Fitting a nanobody to wheat peroxisome biogenesis protein 22

This site on Triticum peroxisome biogenesis protein 22 poses a mixed chemical problem. A strand with exposed backbone runs between an acidic stretch and a partly greasy helix, so a binder must handle hydrogen bonds, charge and nonpolar surface together.

The target: MWEELFQVTCRLLGVILEETTPEELQNHVTVKPSVLEVLLEIAKICDVYLMEHVLDDESEEKVLSALSEAGLFTSGGLVREKVLFCSTEIGRTSFVRQLEPDWHIDSSPEIVHQLSVRLKRAVAW

The starting nanobody, numbered sequentially rather than by an antibody scheme: QVQLQESGGGLVQAGGSLRLSCAKSGRGIIFSAMGWFRQAPGKEREFVAAIRWDDDSTNYADSVKGRFTILRDKGMNTAYLQMNSLEPEDTAVYYCAASYRLRLSSDEALFWGQGTQVTVSS

Co-folded model of the target and the binder:
Amino acid sequence: MWEELFQVTCRLLGVILEETTPEELQNHVTVKPSVLEVLLEIAKICDVYLMEHVLDDESEEKVLSALSEAGLFTSGGLVREKVLFCSTEIGRTSFVRQLEPDWHIDSSPEIVHQLSVRLKRAVAW
Amino acid sequence: QVQLQESGGGLVQAGGSLRLSCAKSGRGIIFSAMGWFRQAPGKEREFVAAIRWDDDSTNYADSVKGRFTILRDKGMNTAYLQMNSLEPEDTAVYYCAASYRLRLSSDEALFWGQGTQVTVSS
């Protein structure tokens, strides 16, 4: 290994998933195919963590099932252990602050603004 | 690499108390849930208690409710199990477990400690 991997954290809602609210995840989970392809290419050269706030255990299972069915975990580079769930909205930013990634991708402009003071890069979607 | 290390086990008389701790070491990945399982000789590993990191909600096995309390340290990935009113039936190896899942079950735990022996003498 000639250099450390660039670490990226990424929100699911509104970025990788069509759904934009935790409530929607109680009913259905739809992966964006074109975003998934980009993510898999990024995962070849970056250390990628995915994260989201969910309202219940069923939503967590639905998200993991949808990601698995879309092929996220079969190509290498991305593993189930790096998909993080939290029970509060603030929990997502807590993951980011503790991981201290090189880049964070989020669908919330407010979260991107808050994190940009502390991270090398935070990018709104 | 993330590692979990238990401490606080030992020998105690019935009616006594022990406090177990579980500390994360290695480069920092936070967990959504941490907790404890135990395995007595000749029995299957069973759930004891779990705590969710971001809202402090707790869950306990019926056999320990009212006697055991799970706690966490603010600002660190450290969980504690306060065990009061210990009984000989609590004798087991206690394992710390952690997960990025909100539910902590034996199938969903991603990381396990090495185990610490708790022996309750009559």

All structures and binding changes here are computed, and none is confirmed by measurement. Every change is made in the binder, beginning with the starting design as the current lead.

1. What happens to binding with L102I, where CDR3's Leu102 lies against target Phe85, Cys86 and Ser87 and hydrogen-bonds through its backbone to Glu60? Predicted binding deteriorates. No reliable pose emerges; perhaps branching nearer the backbone fits poorly in this version of the loop.

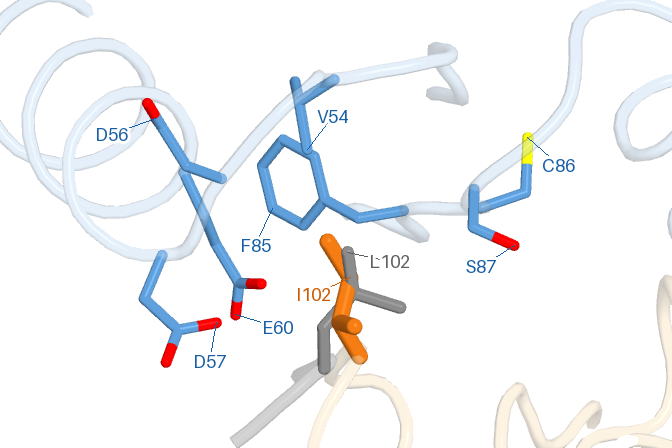
L102I near target Glu60, Phe85 and Cys86, with the old side chain gray, the new one orange and target residues blue. The close-ups each come from a single predicted structure, whose polar contacts are dashed; the description keeps to bonds found in a majority of the models.

2. Is a design with R27E, I30L and D54Q a stronger binder? Arg27 has no steady partner, Ile30 touches target Gln98, and CDR2's Asp54 hydrogen-bonds to target Ser87 and Thr88. No, it is predicted weaker, with an uncertain pose. Glutamine may be too long to reproduce aspartate's bonds, though that change is not isolated.

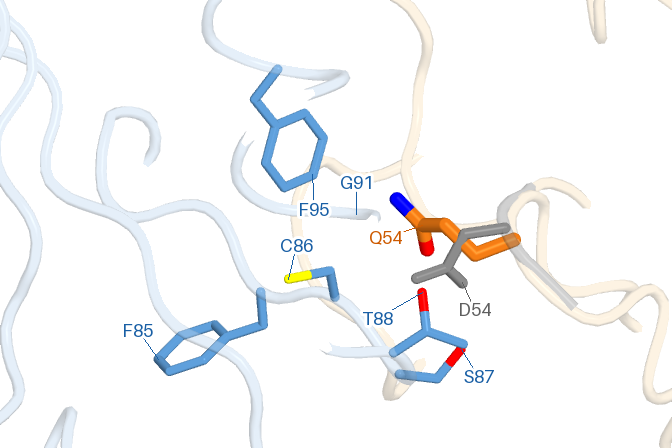
D54Q beside target Ser87, Thr88 and Gly91.

3. Would I29F, replacing a CDR1 residue that rests on target Leu99, raise or lower binding? Lower it, the prediction says. The complex becomes uncertain, possibly because the aromatic ring needs too much room.

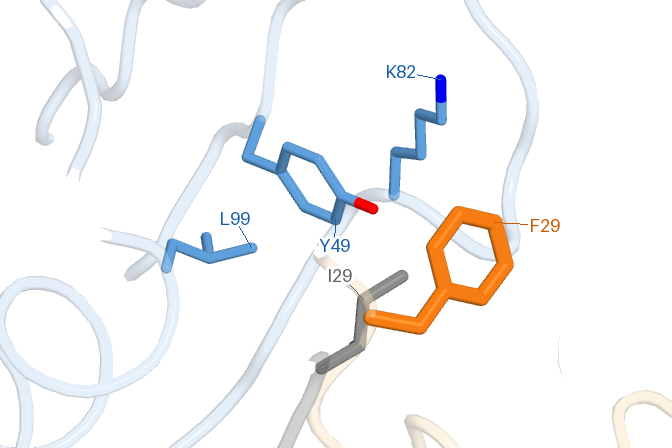
I29F with target Tyr49, Lys82 and Leu99.

4. What happens with I30T, S32Q and Y100W? Ile30 touches target Gln98, Ser32 and Tyr100 hydrogen-bond to target Phe85's backbone, and Tyr100 also covers target Leu84. Modelled binding deteriorates, leaving no dependable pose. Larger side chains at 32 and 100 may crowd the strand.

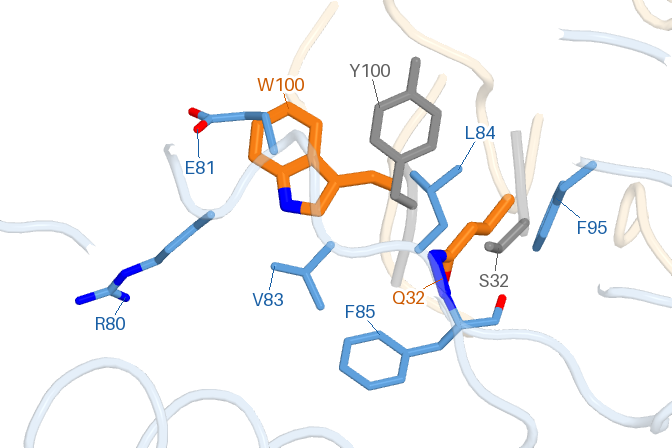
Y100W and S32Q around target Leu84, Phe85 and Phe95.

5. Does combining D54G, L102H and R103Y strengthen binding? Asp54 holds target Ser87 and Thr88, Leu102 lines target Phe85 and Cys86, and Arg103 grazes target Asp57 and Glu60. No, it computes as weaker, without a settled pose. Losing hydrogen bonds, a nonpolar side chain or a positive charge could each contribute.

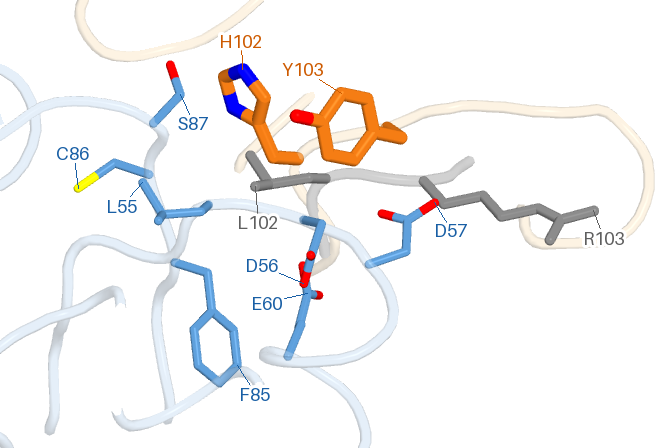
L102H and R103Y near target Asp57, Glu60 and Phe85.

6. Would L102I, R103K and E108R raise or lower binding? Leu102 and Arg103 sit as before, while Glu108 lies near the like-charged target Glu60. They are expected to raise it, and this becomes the current lead. Ile102 reaches target Val54 and Asp56, Lys103 leans on target Asp57, and Arg108 forms a salt bridge to that aspartate as Arg52 loses its own. Turning repulsion into attraction is a plausible reason. L102I fares worse alone, so its companions appear to matter.

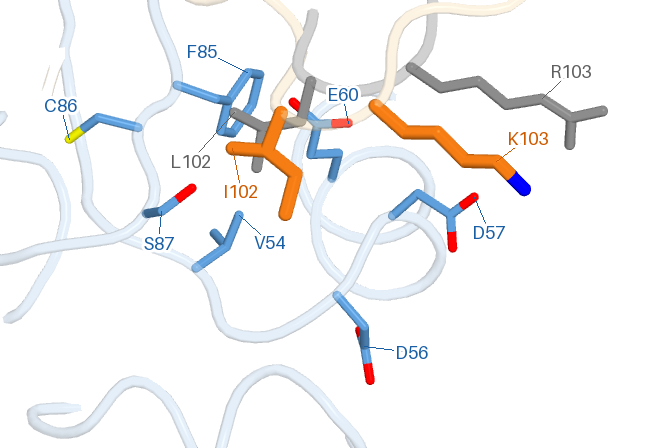
L102I and R103K near target Val54, Asp56 and Asp57.

7. What happens with I29T, Y100T and R101D? Ile29 meets target Leu99, Tyr100 lies along the target strand, and Arg101 now bridges to target Glu61. Predicted binding deteriorates sharply, and the pose is unreliable. The design sheds nonpolar surface and puts an acid among acids, either of which could be costly.

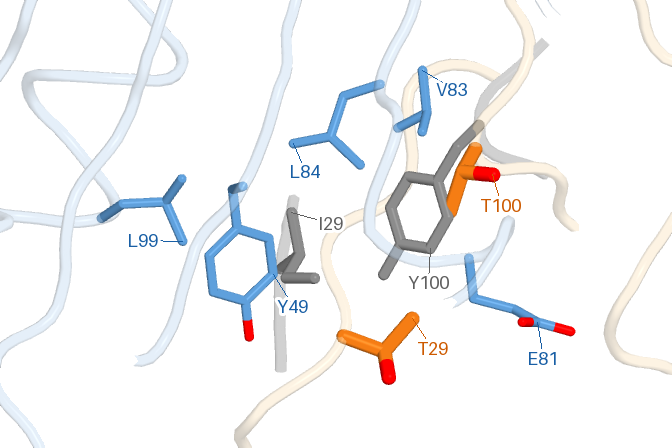
I29T and Y100T, overlaid on the earlier pose, near target Leu84 and Leu99.

8. Is a design with I29P, I30T and S105R stronger? The isoleucines touch target Leu99 and Gln98 respectively, while Ser105 has no lasting contact. Yes, it is predicted stronger and becomes the current lead. Pro29 nestles against target Phe95, Gln98 and Leu99, Thr30 hydrogen-bonds to that glutamine through backbone and side chain, and Arg105 forms a salt bridge with target Asp57. All look useful, but none is tested alone.

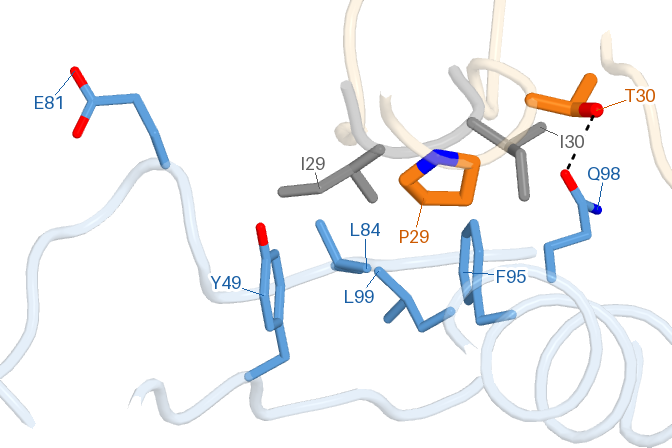
I29P and I30T beside target Phe95, Gln98 and Leu99.

9. Would R52K raise or lower binding, given that CDR2's Arg52 now only brushes target Ser87? Lower it greatly, by prediction, with no trustworthy pose. So light a contact does not explain the loss, and lysine keeps the charge; arginine's shape may support the binder's loops.

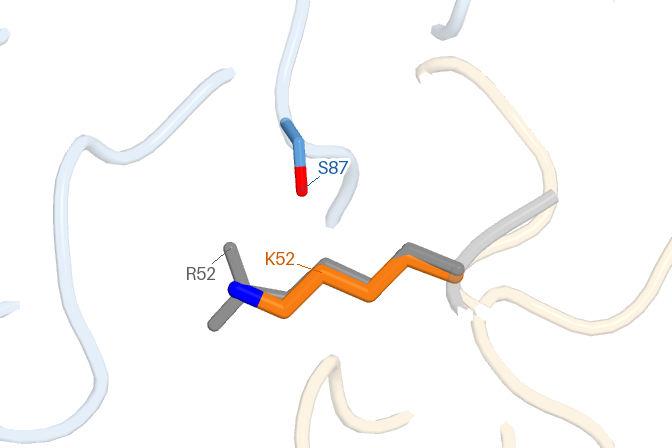
R52K next to target Ser87.

10. What happens with T30V, S32N and I102L? Thr30 bonds to target Gln98, Ser32 bonds to target Phe85's backbone, and Ile102 sits among target Val54, Phe85 and Cys86. Computed binding falls steeply, and placement is uncertain. Valine lacks threonine's hydroxyl and asparagine outgrows serine, but the blame cannot be divided.

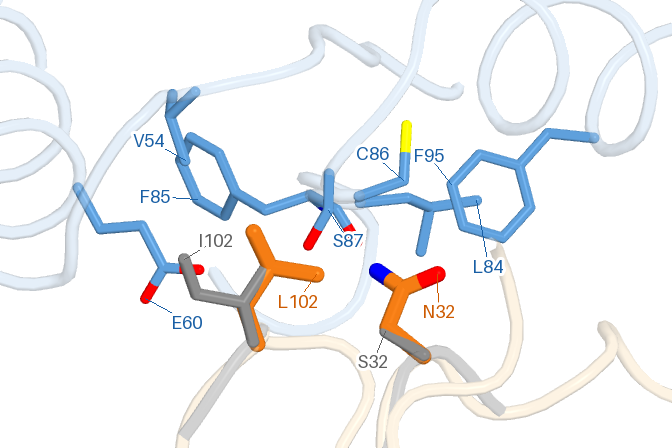
I102L and S32N, overlaid on the earlier pose, near target Val54 and Phe85.

11. Do S32R, R52S and D55H make a stronger binder? Ser32 bonds to the target strand, Arg52 skims target Ser87, and Asp55 skims target Ser87 and Thr88. No, it is predicted far weaker and finds no clear pose. Either added bulk at 32 or the loss of Arg52 could be responsible.

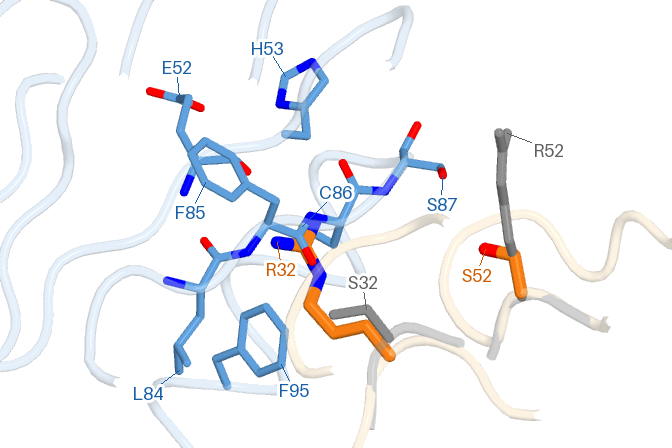
S32R and R52S, overlaid on the earlier pose, near target Phe85 and Ser87.

12. Would S32R alone, giving up serine's bond to target Phe85, raise or lower binding? It is expected to lower it greatly, again without a reliable pose. Every design that enlarges Ser32 fares worse, suggesting room only for a small hydrogen-bonding group.

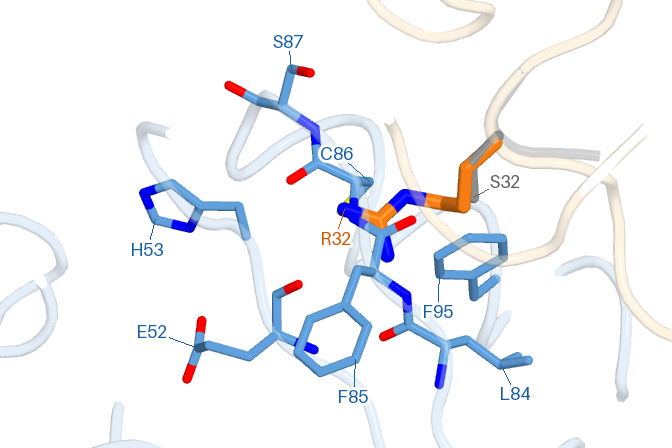
S32R, overlaid on the earlier pose, near target His53 and Phe85.

13. What happens with A33T, S106E and L110H, at positions with no steady target contact in the current lead? Predicted binding improves, and this design takes over. His110 settles against target Glu81, while Thr33 and Glu106 have no lasting partners. Binder Arg52, Asp54 and Ile102 gain contacts with target Ser87, though Arg101 leaves target Leu64. A subtle reseating of the loops may explain the gain.

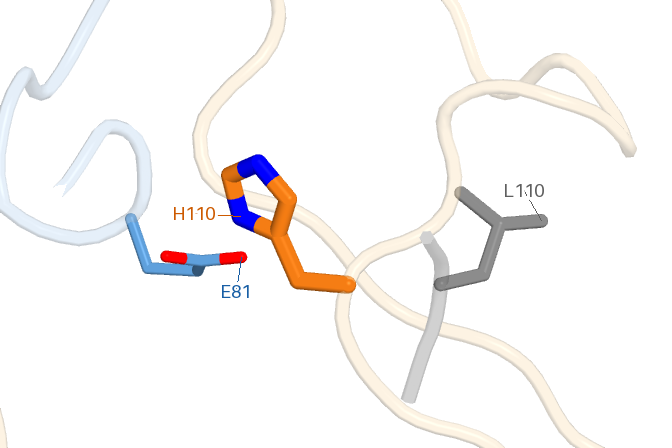
L110H beside target Glu81.

14. Is Y100F stronger, where Tyr100 touches target Leu84 and Phe95 and pairs backbones with Phe85? No, it is modelled as weaker. Phe100 keeps the pairing and target Leu84 but loses Phe95, and Pro29 shifts from target Phe95 and Gln98 toward Tyr49 and Leu84. The tyrosine hydroxyl may help organize this corner.

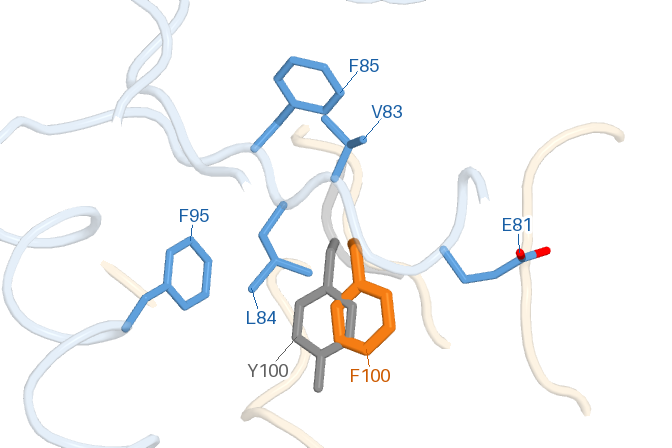
Y100F near target Leu84, Phe85 and Phe95.

15. Would A109V, at a CDR3 position without a steady partner, raise or lower binding? Neither; predicted binding stays about level, and the current lead stands. Valine also makes no lasting contact, so its extra bulk probably goes unused.

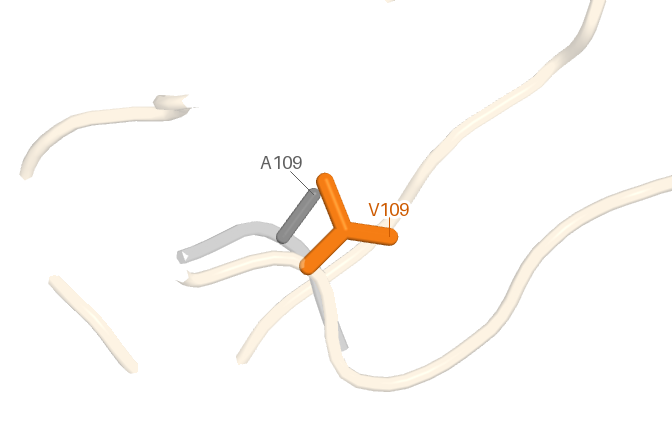
A109V, with no target residue close enough to draw.

16. What happens with F31P, where CDR1's Phe31 has no stable target contact? Predicted binding improves, making this the current lead. Pro31 has no partner either, but Ile102 gains target Asp57 while binder Trp53 leaves target Ser94. The contacts offer little explanation; proline may stiffen the loop in a useful shape.

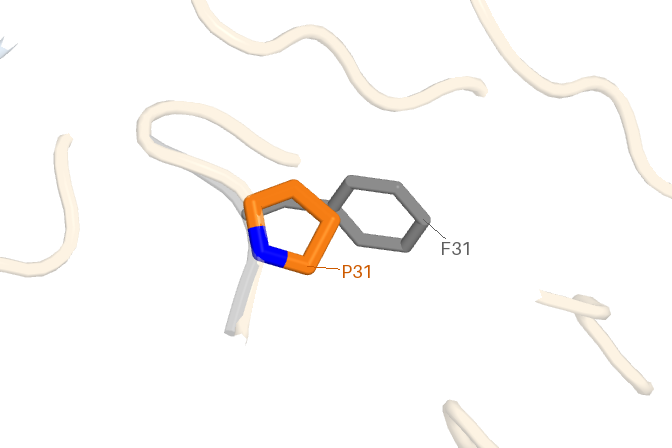
F31P, with no target residue close enough to draw.

This design is the best overall, predicted to bind far better than the start, with a confidently modelled interface. It carries I29P, I30T, F31P, A33T, L102I, R103K, S105R, S106E, E108R and L110H.

Its sequence: QVQLQESGGGLVQAGGSLRLSCAKSGRGPTPSTMGWFRQAPGKEREFVAAIRWDDDSTNYADSVKGRFTILRDKGMNTAYLQMNSLEPEDTAVYYCAASYRIKLREDRAHFWGQGTQVTVSS

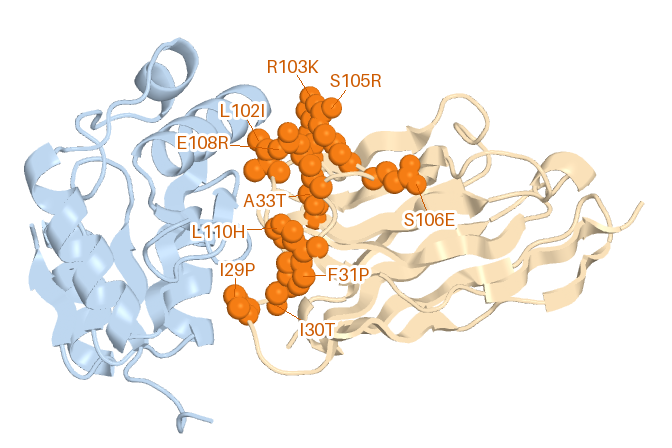
The final complex, target pale blue and binder pale orange, with changed side chains as orange spheres.

The predictions favor a binder that grips target Phe85's backbone with a small Ser32 and the backbone of Tyr100, whose ring covers target Leu84 and Phe95. Nearby, they favor compact Pro29 against the target helix, a hydroxyl at 30 for target Gln98, and proline at 31. Nonpolar Ile102 fits by target Val54 and Cys86 in the revised loop, Arg52 and Asp54 hold target Ser87 and Thr88, and His110 meets target Glu81.

The acidic surface appears to want positive partners: in the final model, binder Lys103 and Arg105 pair with target Asp57, Arg108 with target Glu61, and Arg27 with target Glu4, while Arg101 bonds to the backbone of target Arg80 and Val83. The predictions argue against acids facing that patch, bulk at 29 or 32, and even the conservative-looking swaps R52K and Y100F.